User: The target is the ribonuclease P protein component from Alphaproteobacteria.

Target sequence: MFMPILLQSIKKRIDFLRISKVGRKKFTKGFILQKVKRNDSSNTYLNKDFARVGLTVTKKVGTAVVRNKIKRRLRSLSNEILTNVGKKNYDYVIIANKKAAVMKYQELKEDLINAIK

Starting minibinder sequence: EEEELTFESVVNYFKEMAENFGLPEMIELIPDLVKSSKSAEELLEKAYKALMEILESEDFDYDEEQ

Here is the predicted structure of the unmutated complex.
């Protein structure tokens, strides 16, 4: 029996940059997953119950239509996977490439599951 | 599935990654990365770092919300 975790969005560029510098990286066919455990710098024991995820795609990947498709697919995927197999007290950033628009959802799912571990 | 880690497999992987991200400058760096690396694992690490540095200079369309 799994216990889903709360998942919040990373919205600030400085958080993306910070995670990029210190996070562990896993590369997959359609995206790079960055992950870092949040430090206990204040009352972070309250942060043990949620993960955060940021989704990014470079503008060079394609048109706005393609990029929005990628973001929609990865938002759905991250909500499904990270709430179930993500680690609480972790921050995740996904940097997608153009393959994420066309890969089978099941393949993206398996890649994300493996990248989280 | 796990691929054998060789210089060739790493080069092919990052050429594909560069194409998928639309980053031709990454492809141009690969020969220098190969020359400076003593093993496929070192090449892999350097190529990841180079790719991330290039990506950090790119315009991102992050799922913001805003």
């Amino acid at each position: 029996m799994f216990m889903p975790i709360l998942l919040q969005s990373i919205k600030k560029r400085i958080d993306f940059l910070r995670i990029s510098k210190v996070g562990r990286k896993k590369f997959t066919k359609g995206f790079i997953l960055q992950k870092v455990k949040r430090n206990d710098s204040s009352n972070t024991y309250l942060n043990k119950d949620f993960a955060r995820v940021g989704l990014t795609v470079t503008k060079k990947v394609g048109t706005a239509v393609v990029r929005n498709k990628i973001k929609r697919r990865l938002r759905s995927l991250s909500n499904e996977i990270l709430t179930n197999v993500g680690k609480k007290n972790y921050d995740y950033v996904i940097i997608a490439n153009k393959k994420a628009a066309v890969m089978k959802y099941q393949e993206l799912k398996e890649d994300l599951i493996n990248a989280i571990k | 599935e796990e691929e054998e880690l060789t210089f060739e497999s790493v080069v092919n992987y990052f050429k594909e990654m560069a194409e998928n991200f639309g980053l031709p400058e990454m492809i141009e760096l690969i020969p220098d990365l190969v020359k400076s690396s003593k093993s496929a694992e070192e090449l892999l690490e350097k190529a990841y770092k180079a790719l991330m540095e290039i990506l950090e200079s790119e315009d991102f369309d992050y799922d913001e919300e805003q």

Expert: Every structure and every effect on binding discussed here is a computed prediction, not a measurement.

User: Rank the binder variant G22Q+L55Q+E58D against the starting design: which binds more strongly?

Expert: The starting design is predicted to, and remains the running best. Q22 gains a hydrogen bond to the backbone of target K60, while Q55 stays marginal. The shorter D58 trades a salt bridge with target K60 for one with R13, and binder M17 and M52 lose packing on target F27 and K25. The losses may outweigh the gains, but no single substitution can be blamed.

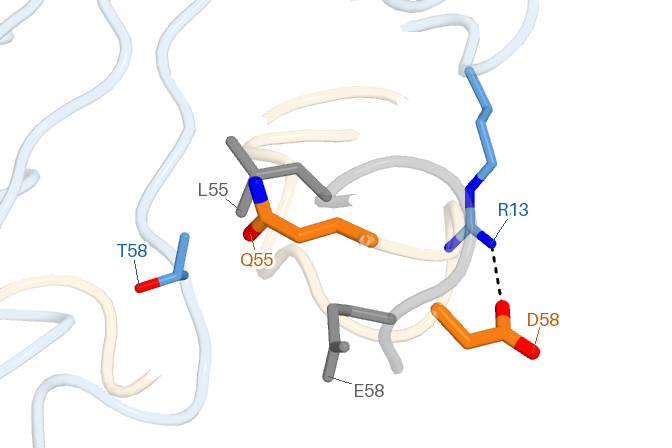
E58D and L55Q near target R13 and T58, with the old binder overlaid on the new pose, old side chains gray, new ones orange and target residues blue. Throughout, dashed lines are the polar contacts of just the one model drawn; the description keeps to bonds found in a majority of the models.

User: Gain, loss or no change from Y13F?

Expert: No change is predicted, so Y13 stays. Either ring only grazes target F27, which suggests the hydroxyl contributes little in this pose.

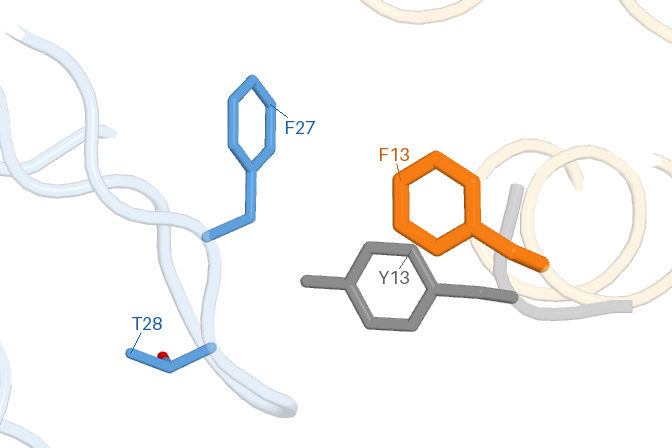
Y13F beside target F27 and T28.

User: If we introduce N20E+F21R+F60D, should we expect the binder to improve?

Expert: No, expect a large decline. In the running best, N20 lies against target N97 and K99, F21 against I32 and I95 through N97, and F60 against T56 and T58. The variant cannot be placed reliably, perhaps because burying charges at these packed positions means stripping away their water.

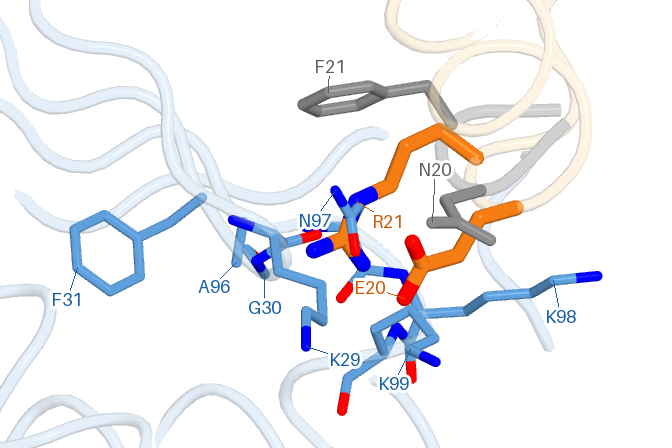
F21R and N20E, overlaid on the earlier pose, near target A96, N97, K98 and K99.

User: Sort Y48W+E56W+D63E into one of three bins: stronger binder, weaker binder or no change.

Expert: Weaker binder, by prediction. Beforehand, Y48 rests on target F27, E56 hydrogen-bonds to target S20, and D63 holds target L55, K71 and R75. Two bulky tryptophans may be hard to accommodate, but the variant's pose is too uncertain to tell.

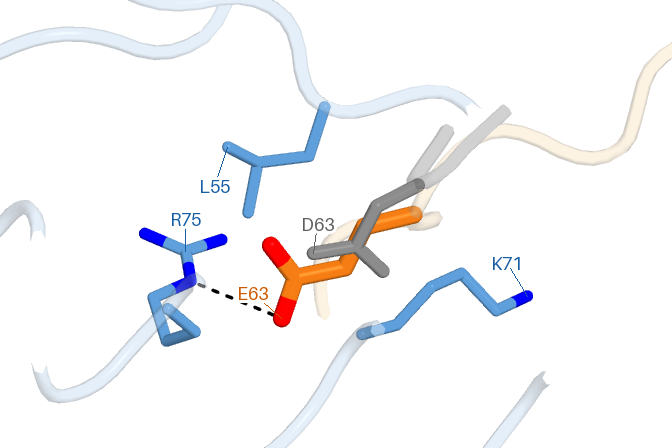
D63E with target L55, K71 and R75.

User: Is M17N+Y48I+E64D an improvement or a regression over the running best?

Expert: Neither; it is predicted to perform on par and is not kept. N17 loses most of methionine's contact with target F27, but I48 still leans on that ring, and D64 remains peripheral near target K11. Position 48 apparently does not need an aromatic side chain.

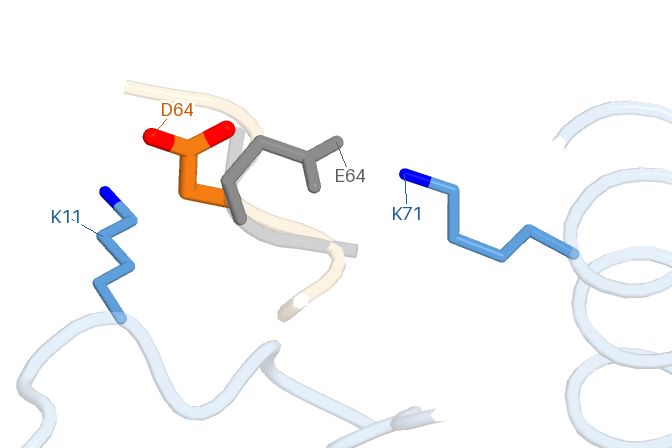
E64D near target K11 and K71.

User: Does the binder bind the target better with F21D+E56D+D61E?

Expert: No, it is predicted to bind far worse, with no dependable pose. E56, which contacts target S20, and D61, which pairs with target R67 and K71, keep their charge but change length. F21D puts an acid where a ring meets target I32 and I95, making it the likeliest cause, though it is not tested alone.

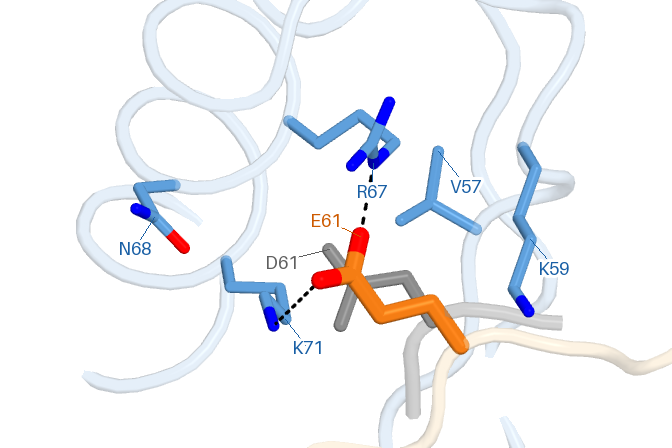
D61E among target V57, R67 and K71.

User: Which binds more strongly, the N20F variant or the running best?

Expert: The running best, by a wide predicted margin. N20 nestles against target N97 and K99 while its backbone hydrogen-bonds to that of K98. Phenylalanine alone leaves the binder without a trustworthy placement, possibly because the ring prevents that close backbone approach.

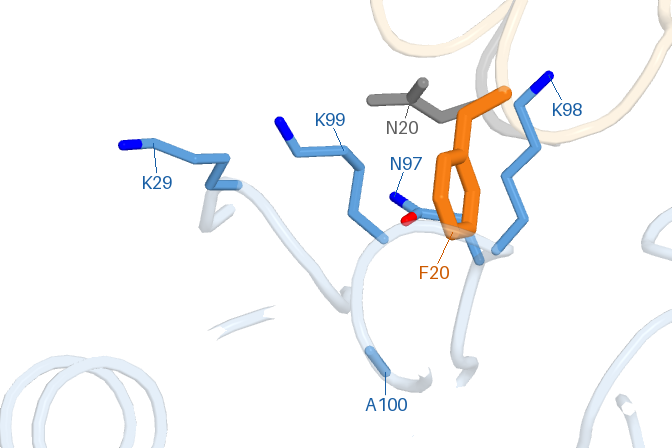
N20F, overlaid on the earlier pose, beside target N97, K98 and K99.

User: Is Y48F+L51K+E65G a gain, a loss or no change?

Expert: A large predicted loss. Y48 and L51 both cover target F27 in the running best, while E65 only brushes target K11 and R75. The variant's contacts are uncertain, but replacing leucine with a charged lysine at a hydrophobic contact is a plausible cause.

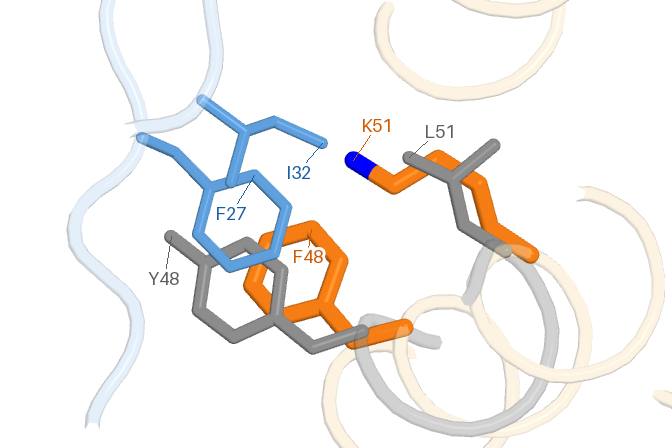
Y48F and L51K near target F27 and I32.

User: Should we expect an improvement from N20H+E25F+Y62L?

Expert: No, expect a steep decline. The substitutions put a ring beside target N97 and K99, remove the acid that pairs with target K60, and take away the tyrosine lying on target F16 and T56. Any of these could matter, and there is no reliable pose to help distinguish them.

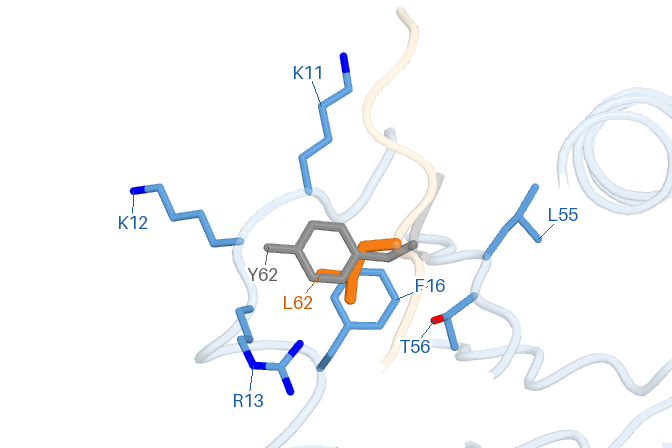
Y62L with target R13, F16 and T56.

User: Where does Y48F+F60Y+D63E belong: stronger, weaker or unchanged?

Expert: Unchanged in the predictions, so the starting design stays. F48 keeps the contact with target F27, and Y60 adds target V57 and I95 to T56 and T58. E63 retains the salt bridge to target R75 but loses the backbone hydrogen bond with target L55, so gains and losses may cancel. Tolerance of Y48F and D63E here suggests that their companions account for the earlier declines.

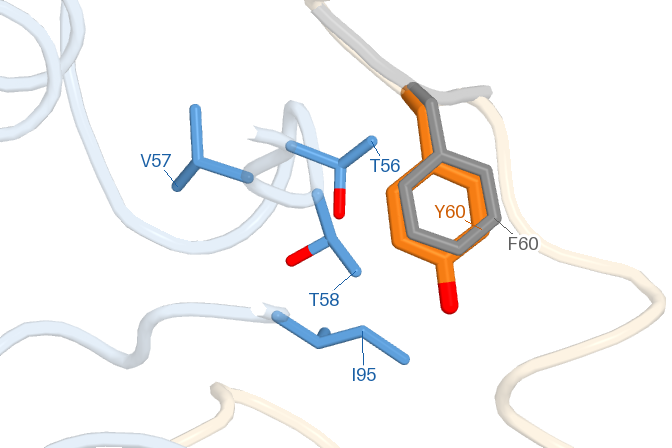
F60Y against target T56, V57, T58 and I95.

User: In terms of binding, is L23F+D59A+D61L an improvement or a regression?

Expert: Neither; it is modelled as on par and is not carried forward. F23 settles against target K60, A59 swaps a backbone hydrogen bond with target K59 for one with R13, and L61 gives up target V57, R67 and K71. The pose shifts, and the contacts do not explain why losing those interactions costs so little.

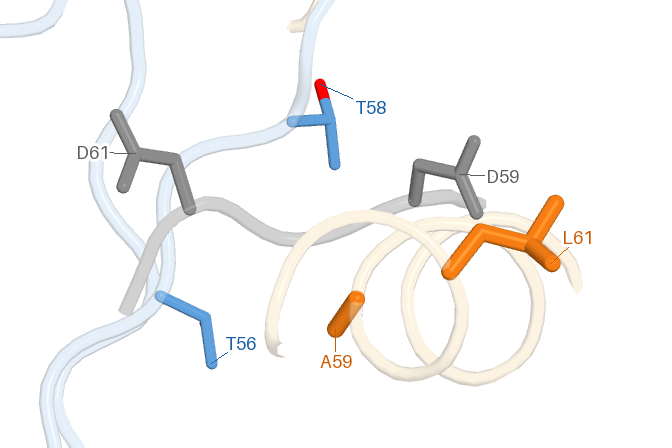
D61L and D59A near target T56 and T58, with the old binder overlaid on the new pose.

User: Is binding better with F21M?

Expert: Yes, it is predicted to be far better, and this becomes the running best. F21 contacts target I32, I95, A96 and N97; M21 keeps I95 and N97 and adds a backbone hydrogen bond to target T58. Binder Y13 now packs against target T28 and hydrogen-bonds to its backbone, while binder F14 reaches target F27 as M17 and M52 leave it. Methionine is hydrophobic but slimmer and more flexible than phenylalanine, which may let the first helix seat better.

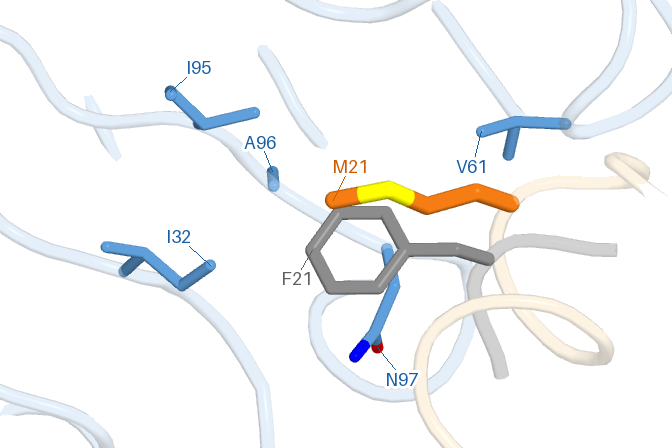
F21M among target I32, I95, A96 and N97.

User: Rank M17S+E56V+Q66N against the running best: which binds more strongly?

Expert: The running best, according to the prediction. Its M17 now sits on target I32 and N97, whereas S17 makes no lasting contact. V56 keeps a backbone hydrogen bond to target R13 and adds packing on target L17, and position 66 stays unengaged. Lost packing at binder position 17 is the likeliest explanation.

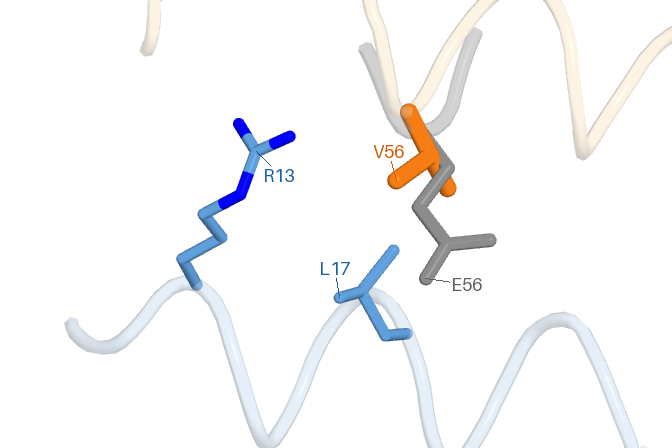
E56V near target R13 and L17.

User: Gain, loss or no change from M17Q?

Expert: A large computed loss. Glutamine hydrogen-bonds to target N97 and the backbones of T28 and K29, but gives up methionine's packing on I32 and N97. New polar bonds apparently cannot replace that hydrophobic fit. M17N is tolerated in a variant that still has F21, so M17 seems to matter once M21 is present and it faces I32.

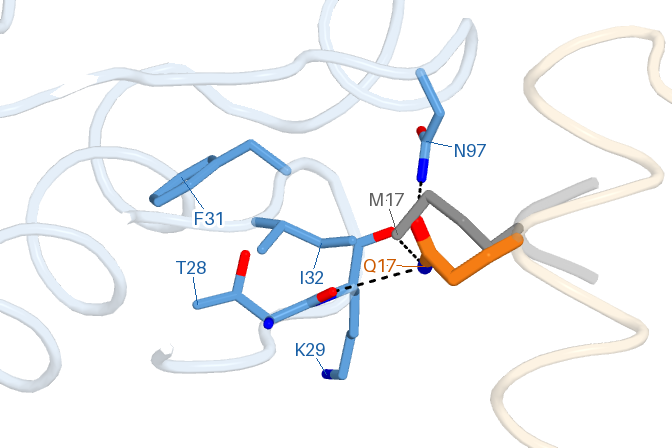
M17Q with target T28, K29, I32 and N97.

User: If we introduce Y13F+Y48E+F60M, should the binder improve?

Expert: Yes, improvement is expected, and all three substitutions join F21M in the running best. F13 loses the hydrogen bond to target T28 but extends its packing from F27 and T28 to K29. E48 keeps target F27 while releasing K25 and Q34, and M60 adds target V57 to T56 and T58. Binder M21 also gains target I32, and binder L51 gains F27. Better packing may be responsible, though no substitution earns the credit alone; the neutral Y13F result comes from a design without M21.

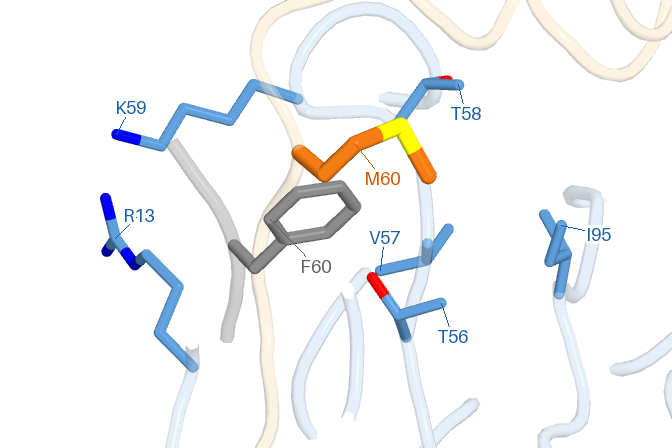
F60M against target T56, V57 and T58.

User: Sort M17S+L23W+D61Q: stronger binder, weaker binder or no change?

Expert: A much weaker binder is predicted. S17 loses target I32. Q61 keeps its backbone pairing with target V57, but the salt bridges to R67 and K71 give way to a hydrogen bond with R67. Although W23 gains packing on target T58 and K60, binder F13 leaves target T28 and K29, and F14 leaves F27. A loosened first helix and lost charge pairing may both contribute.

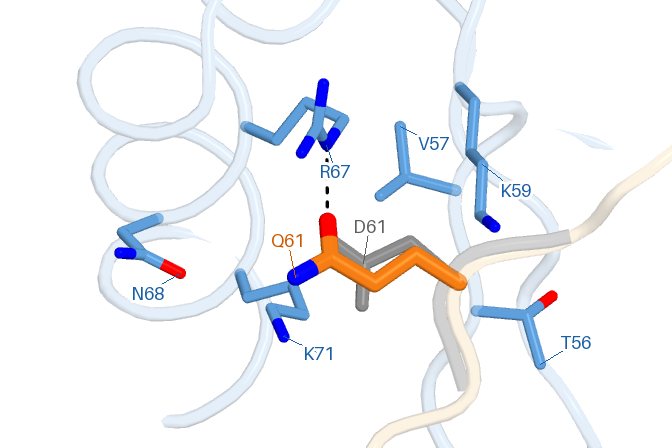
D61Q among target V57, R67 and K71.

User: Is E45A an improvement or a regression?

Expert: Neither; predicted binding is on par, and E45 stays. Neither side chain holds a persistent contact with the target, which probably explains the indifference.

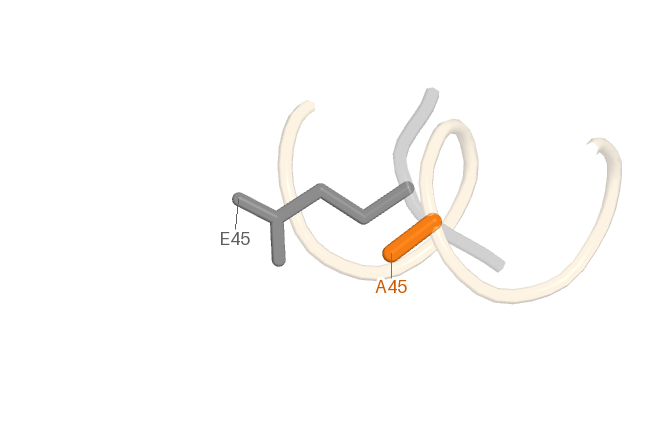
E45A, with no target residue close enough to draw.

User: Does the binder do better with F14L+E48F+E58D?

Expert: No, its predicted binding is far worse. L14 loses target F27, although F48 touches both F27 and K25. D58 gives up the salt bridge to target K60 for a backbone hydrogen bond to K59. Binder F13 also slips off target T28 and K29, and M52 off F27. The smaller side chains at 14 and 58 may lack the necessary reach, but their effects are not separated.

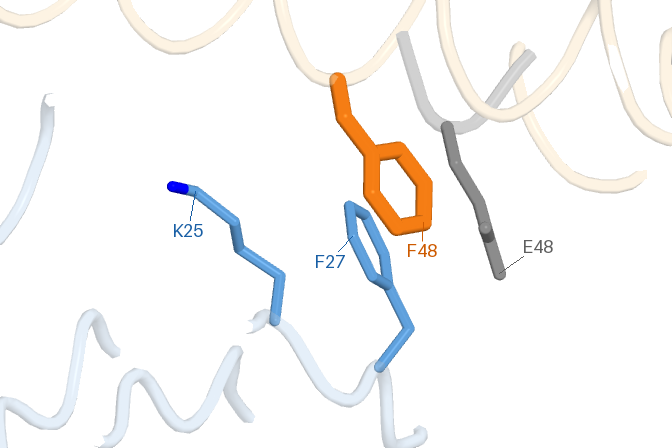
E48F beside target K25 and F27.

User: Which design is best overall, and what does this target want from a binder?

Expert: The best carries Y13F+F21M+Y48E+F60M. It is predicted to bind far better than the start, with a confidently modelled interface.

Final sequence: EEEELTFESVVNFFKEMAENMGLPEMIELIPDLVKSSKSAEELLEKAEKALMEILESEDMDYDEEQ

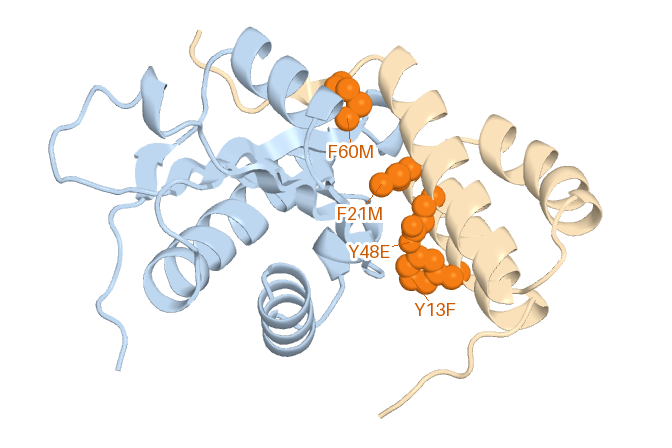
The final complex, with the target pale blue, the binder pale orange and the substituted side chains as orange spheres.

The predictions favor a hydrophobic binder face over target F27 and I32, built from F13, F14, M17 and M21 on the first helix and L51 and M52 on the third. The clearest evidence supports flexible methionine at 21 and, alongside it, at 17, with compact N20 close to the backbone of target K98. Binder position 48 accepts varied side chains.

They also favor a binder strand paired with the target backbone from L55 to K59, with a sizeable uncharged side chain at binder position 60 and Y62 on target F16. Around it, acids meet the target's basic residues: E58 with K60, D61 with R67 and K71, and D63 with K11 and R75. Support for each pair is less direct, and one variant loses the D61 bridges without a net predicted cost.

The predictions argue against a bulky ring at binder position 20 and, once M21 is present, a polar residue at 17. Combined substitutions also caution against charges at 21, 51 or 60 and smaller side chains at 14 or 58. Above all, they favor preserving the first helix's hydrophobic fit, even when a substitution offers extra hydrogen bonds.